Researcher: An arginine stands out on a helical face of our target, valine--tRNA ligase from Mesorhizobium sp., with acidic residues and a hydrophobic patch nearby.

The target sequence, possibly one domain of the enzyme, is: MLSDATICLPLGSLVDLSAKKARLEKAIAKTEQETDRIARKLSNEKFVANANPDVVAAERERLGELASLKLALTRISEAG

The starting nanobody is: QVQLVESGGGLVQVGGSLRLSCVVSGSVLILSFMGWYRQAPGKRREMVADISDSGSTSYAGSVKGRFTISRDNAKKTSYLQMNNVKPEDTGVYYCRLGAFRAYWGQGTQVTVSS

Here is the predicted structure of the unmutated complex.
């Protein structure tokens, strides 16, 4: 089952680029929503000051992963 | 290393218009939401408007219908169009960028005169 935060597509076995593009656009939008949610949390200075440093670090790592995913998905979508 | 620079502030008459700009400079790994806050003398800083990377906007009730936030990601810039300004809009306006942490500009003064 695909995770809510990550869409894992089979490697080059997908042959229908139109259907893949539609799924990619939806994945990009979902990635943007999750990115926004995490960025708003990390920009709440009271939250960061009071939270467990490990939780803050995990949120920052997740944000970096989402940024990389969005870049990859956007590049694939534009190539199509 | 990341700097936010506001411009466009100044004196404006009641009912008039003013456009604020905020340019993000430096090495920026990610842009997410951008926003505008304001602070009047003796009051707490309050949110005015923000806009997500995808273009979704949010406004304080006191400015809905009068102010419009927009962004140009290629220029790393956000804009606040202020129309039909009121004396209550007087204050220092701060640009905000949300990413791995909050980033703030130094502020630009807007003064609404009658």
């Amino acid at each position: 089952m695909l995770s809510d935060a990550t869409i894992c597509l089979p490697l080059g076995s997908l042959v229908d680029l139109s259907a893949k593009k539609a799924r990619l656009e939806k994945a990009i939008a979902k990635t943007e929503q999750e990115t926004d949610r995490i960025a708003r949390k990390l920009s709440n200075e009271k939250f960061v000051a009071n939270a467990n440093p490990d939780v803050v670090a995990a949120e920052r790592e997740r944000l970096g992963e989402l940024a990389s995913l969005k870049l990859a998905l956007t590049r694939i979508s534009e190539a199509g | 290393q990341v700097q936010l620079v506001e411009s466009g502030g100044g004196l404006v008459q009641v009912g008039g218009s003013l456009r604020l700009s905020c340019v993000v400079s430096g090495s920026v790994l990610i842009l997410s939401f951008m926003g505008w806050y304001r602070q009047a003398p003796g009051k707490r800083r309050e949110m005015v408007a923000d806009i997500s990377d995808s273009g979704s906007t949010s406004y304080a009730g006191s400015v809905k219908g009068r102010f419009t936030i927009s962004r140009d990601n290629a220029k790393k810039t956000s804009y606040l169009q202020m129309n039909n300004v009121k004396p209550e809009d007087t204050g220092v306006y701060y640009c905000r960028l949300g990413a791995f942490r909050a980033y703030w500009g130094q502020g630009t003064q807007v003064t609404v005169s009658s």

How do they meet?

Modeller: That arginine, target R40, forms a salt bridge with binder D50 and lies against binder F33. Binder I30 and F100 cover the patch around target L63. All structures and binding changes here are computational predictions, not observations.

Researcher: What does A102E in CDR3 do?

Modeller: Predicted affinity decreases sharply. The alanine rests against target S43, and with glutamate no reliable complex emerges. A longer, acidic side chain may fit poorly so near target E45.

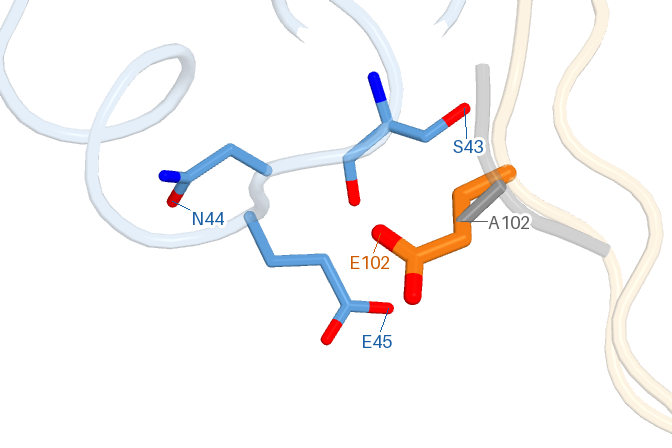
A102E is overlaid on the earlier pose near target S43 and E45, with the old side chain gray, the new orange and the target blue. Only one of the repeated predictions is pictured each time, with dashes for its possible hydrogen bonds; a bond that most other predictions lack is treated as absent in the text.

Researcher: And S52L+R96Y+R101H, across CDR2 and CDR3?

Modeller: Predicted binding is greatly reduced, with no dependable placement. Binder R96 originally hydrogen-bonds to the backbone of target S43, while S52 and R101 only graze the target. Losing that bond is a plausible cause, though no candidate isolates it.

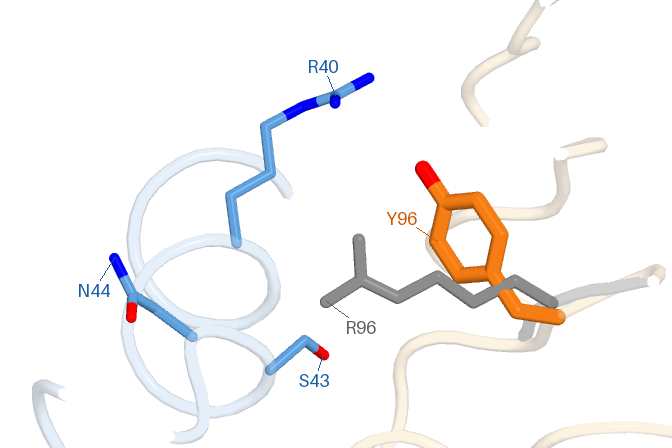
R96Y is superimposed on the earlier pose beside target R40, S43 and N44.

Researcher: What about F33L in CDR1?

Modeller: It is predicted to weaken binding greatly. The ring lies across target A39, R40 and S43. Leucine leaves the docking uncertain, perhaps because it fills too little space in this design.

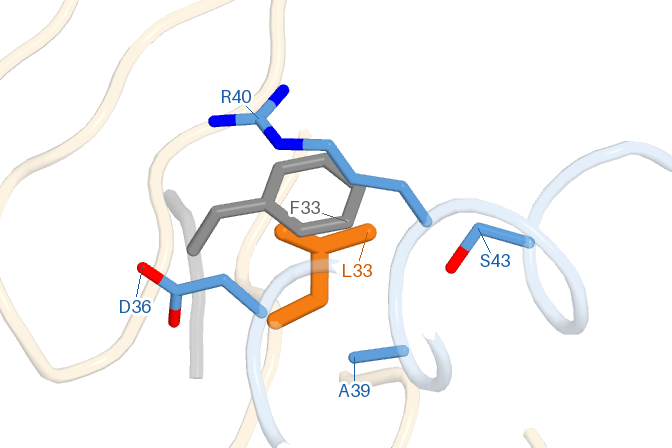
F33L appears with target A39, R40 and S43.

Researcher: How does S32L+S54R+R101I fare, with a substitution in each loop?

Modeller: The modelled interface deteriorates severely. Binder S32 originally skims target T35, D36 and A39, and the other two residues are similarly peripheral. Such light contacts don't explain why no convincing arrangement remains.

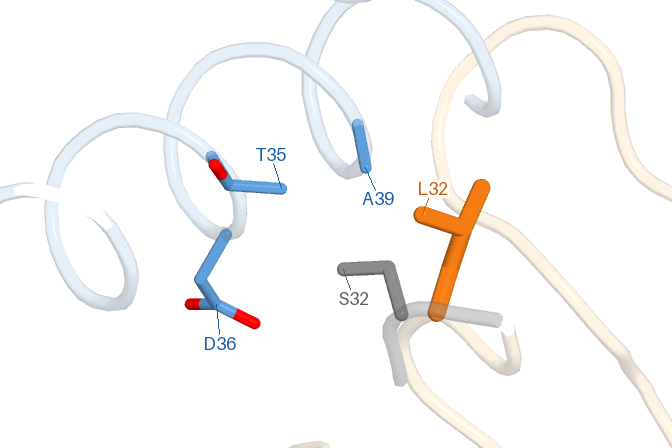
S32L is laid over the earlier pose near target T35, D36 and A39.

Researcher: What happens with D50E+D53E+F100M?

Modeller: Predicted binding is essentially unchanged, so the starting design stays. The longer CDR2 acids keep their respective salt bridges to target R40 and K70, with position 53 still near the like charge of target E32. Methionine preserves the backbone hydrogen bond to target R60 and packing against R60 and L63, suggesting that an aromatic ring is dispensable there.

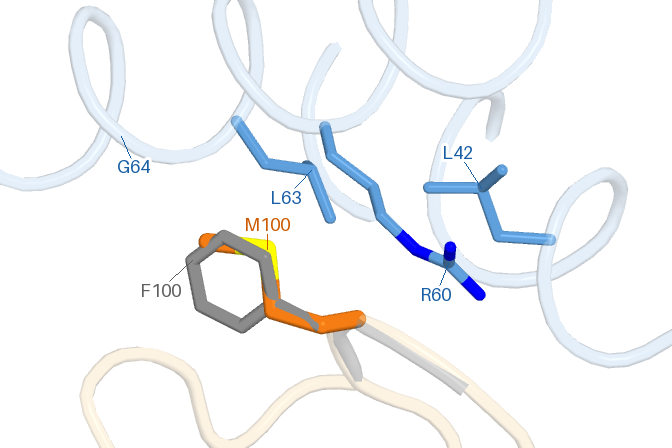
F100M is shown with target R60, L63 and G64.

Researcher: And S54Y+F100Y+A102V?

Modeller: This is computed to be highly unfavorable, with no trustworthy binding mode. The original residues meet target E32, the R60 and L63 patch, and S43, respectively. All three grow, so crowding is possible.

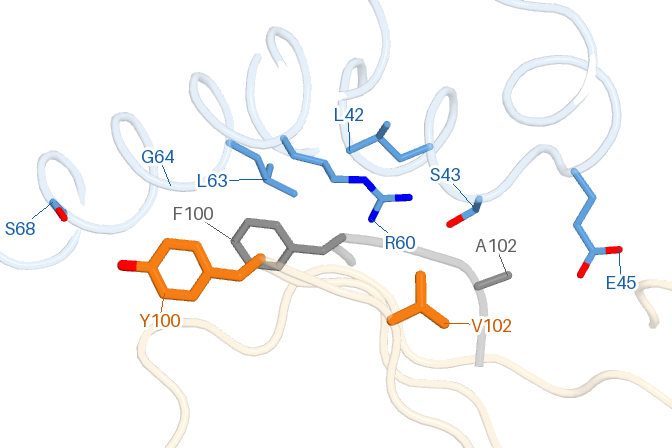
F100Y and A102V are drawn with target S43, R60 and L63.

Researcher: What of I30F+S32N+A99V?

Modeller: Predicted affinity decreases steeply, and the nanobody has no clear placement. Binder I30 originally sits against target L63 and A67, while S32 and A99 brush the surface around target A39. The added bulk may not fit.

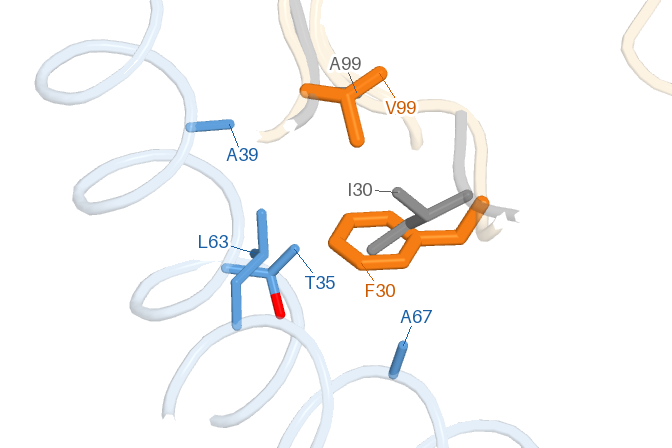
I30F and A99V are overlaid on the earlier pose by target A39, L63 and A67.

Researcher: How about F33L+G98I+F100P?

Modeller: Predicted binding is greatly improved, making this the best design so far. In CDR3, isoleucine presses against target A39, L42 and S43, where glycine offers little contact. Binder L33 keeps target A39 and R40 but gives up S43, and proline retains the backbone bond to target R60 and packing on R60 and L63.

The nanobody also shifts. Its framework R45 pairs with target E45, its S52 hydrogen-bonds to target D36, and its S32 reaches target L63, while binder I30, A102 and W104 lose contacts. Since F33L alone is unfavorable, I98 may fill space that leucine vacates, but the gain belongs to the combination.

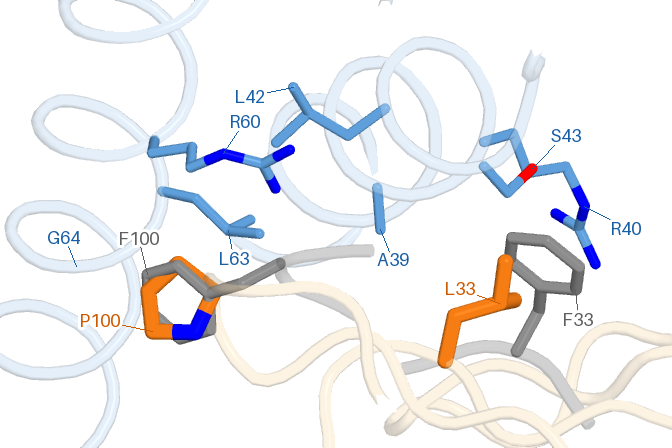
F100P and F33L appear with target A39, R40, R60 and L63.

Researcher: From there, what does L29D+P100Y+R101L do?

Modeller: It is predicted to weaken binding. Binder L29 in CDR1 lies against target A67 and L71, a nonpolar surface that aspartate fails to hold. Tyrosine keeps target R60 but loses L63, and position 101 stays marginal. Lost hydrophobic packing probably contributes.

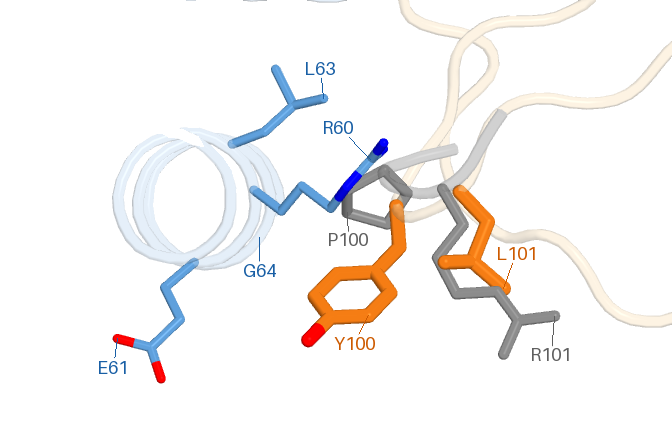
P100Y and R101L are shown near target R60 and L63.

Researcher: And D50I+S54R+T57G, all in CDR2?

Modeller: Predicted binding is much reduced, leaving no credible complex. Isoleucine cannot replace the salt bridge to target R40, and arginine replaces a serine that now hydrogen-bonds to target D36. Binder T57 hardly meets the target, though glycine might loosen the loop.

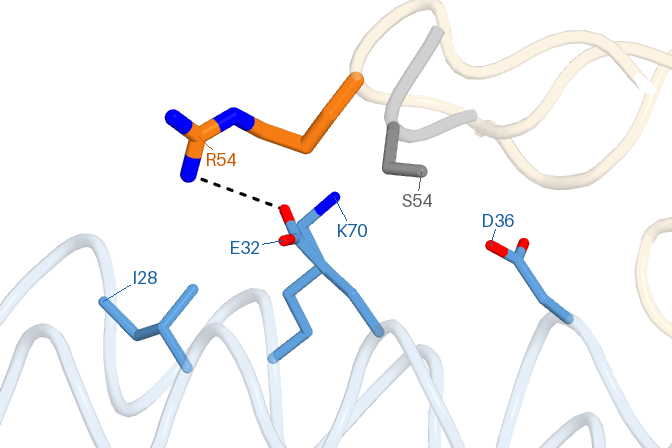
S54R is drawn with target E32, D36 and K70.

Researcher: What about S58D?

Modeller: Predicted affinity stays about level, and the substitution is not kept. Both residues only skim target R40, so a nearby negative charge is apparently not enough.

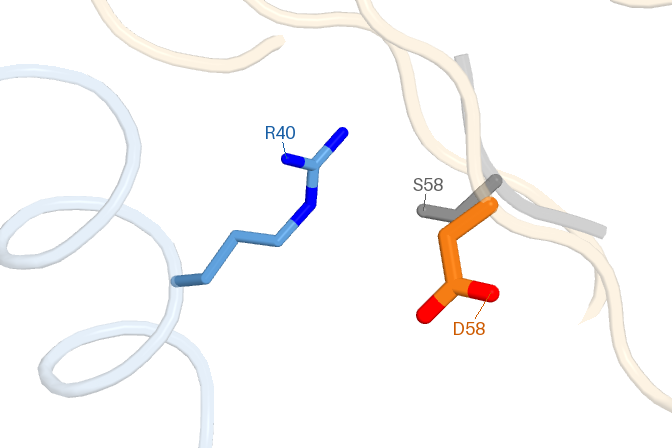
S58D appears beside target R40.

Researcher: And R101W?

Modeller: Predicted binding is about the same. Tryptophan leans on target R60, which arginine only grazes, but the added contact brings no clear benefit. Binder R101 stays.

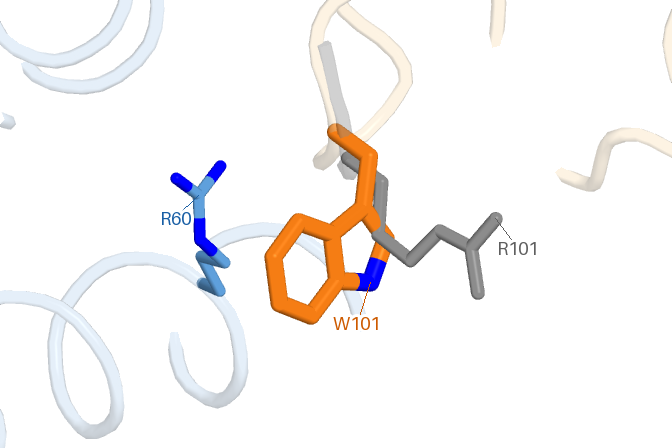
R101W is shown with target R60.

Researcher: What does L31I in CDR1 do?

Modeller: Predicted affinity increases, and this becomes the best design so far. Neither residue touches the target consistently, so contacts don't explain it. The beta-branched side chain might favor a useful loop shape.

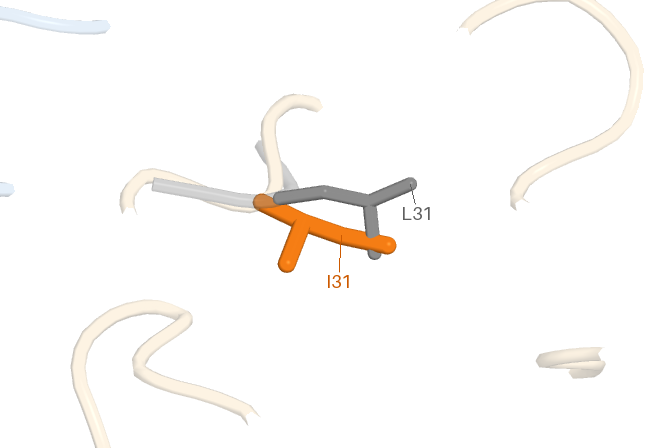
L31I is shown with no target residue close enough to draw.

Researcher: How does L29N+T57I+P100T compare?

Modeller: The modelled interface deteriorates. Asparagine loses leucine's contact with target L71, and threonine gives up proline's packing and backbone bond to target R60. Position 57 stays peripheral, while a hydrogen bond to target R40 passes from binder S58 to S56. Polar residues may suit positions 29 and 100 poorly.

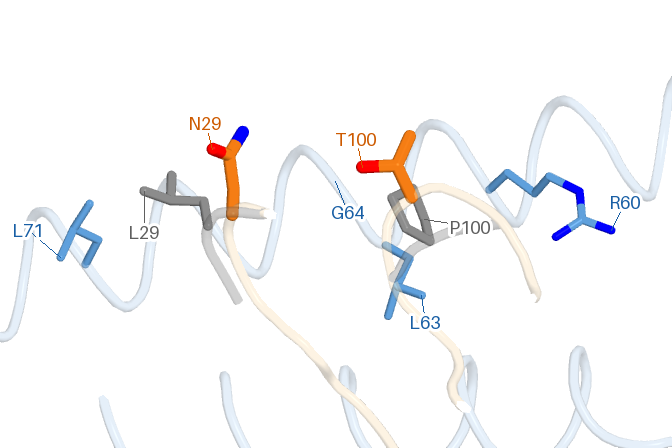
P100T and L29N appear with target R60, L63 and L71.

Researcher: And L29H+L33K+S56N?

Modeller: That candidate is computed to be strongly unfavorable, with no reliable docking. Lysine puts a positive charge where leucine rests against target A39 and R40, which could repel the arginine. Binder L29's contact with target L71 and binder S56's backbone bond to R40 may also suffer.

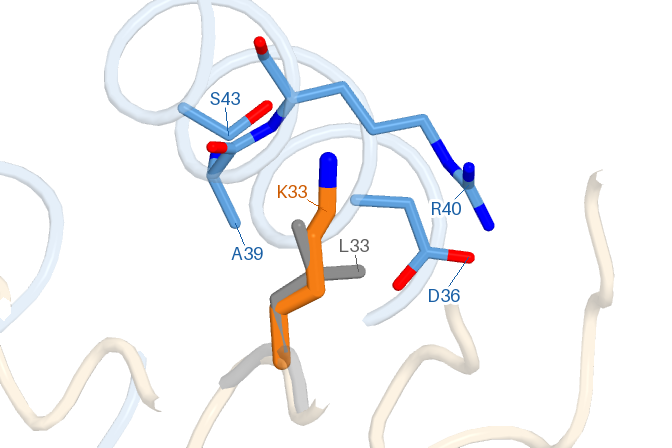
L33K is superimposed on the earlier pose near target D36, A39 and R40.

Researcher: What happens with S32Y?

Modeller: It is predicted to strengthen binding and is carried forward. Serine contacts target L63, whereas tyrosine spans T35 and L63 and hydrogen-bonds to the L63 backbone. Its ring and hydroxyl appear to outweigh losses elsewhere, including the salt bridge between binder D53 and target K70. Binder S56 also gains a hydrogen bond to target R40, and binder R101 settles against target R60.

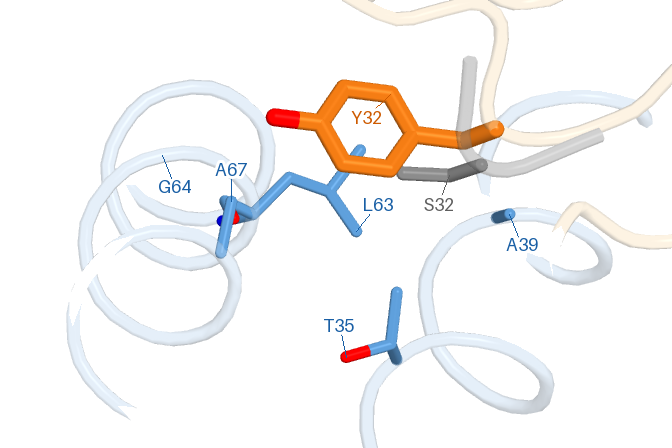
S32Y is drawn with target T35, A39 and L63.

Researcher: And S54N?

Modeller: Predicted affinity decreases, so serine stays. Asparagine still lies against target E32 but loses the hydrogen bond to D36, and binder S56 loses its new bond to target R40. The short hydroxyl seems better placed than an amide.

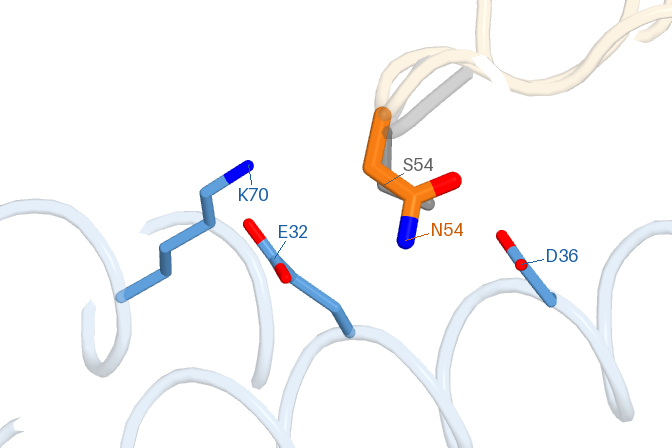
S54N appears with target E32, D36 and K70.

Researcher: Which design is best overall?

Modeller: The one carrying L31I+S32Y+F33L+G98I+F100P. Its predicted binding is greatly improved over the start, and its interface is modelled with confidence.

Its sequence is: QVQLVESGGGLVQVGGSLRLSCVVSGSVLIIYLMGWYRQAPGKRREMVADISDSGSTSYAGSVKGRFTISRDNAKKTSYLQMNNVKPEDTGVYYCRLIAPRAYWGQGTQVTVSS

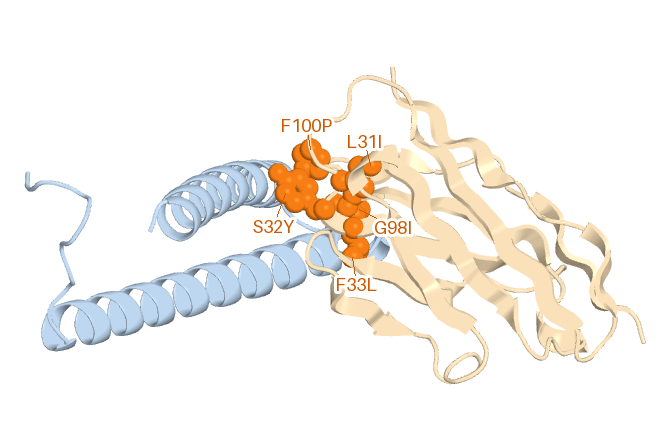
The final complex shows the target in pale blue and the binder in pale orange, with substituted side chains as orange spheres.

Researcher: What does this target want from a binder?

Modeller: The predictions favor nonpolar packing along the helices, bordered by well-placed polar partners. Binder L33, I98 and P100 work as a set, covering target A39, R40, L42, S43 and R60. Tyrosine at binder position 32 bridges target T35 and L63, and isoleucine at 31 seems to help indirectly.

The favored polar partners are an acid at binder position 50 for target R40, small hydroxyls at 52 and 54 for target D36, serine at 56 for target R40, and arginines at 45 and 96 for target E45 and the S43 backbone.

The predictions argue against enlarging binder S54 and, in the starting design, against A102E or F33L alone. Polar residues at binder position 29, lysine at 33 and removal of the acid at 50 also look risky, though that evidence comes only from combined substitutions.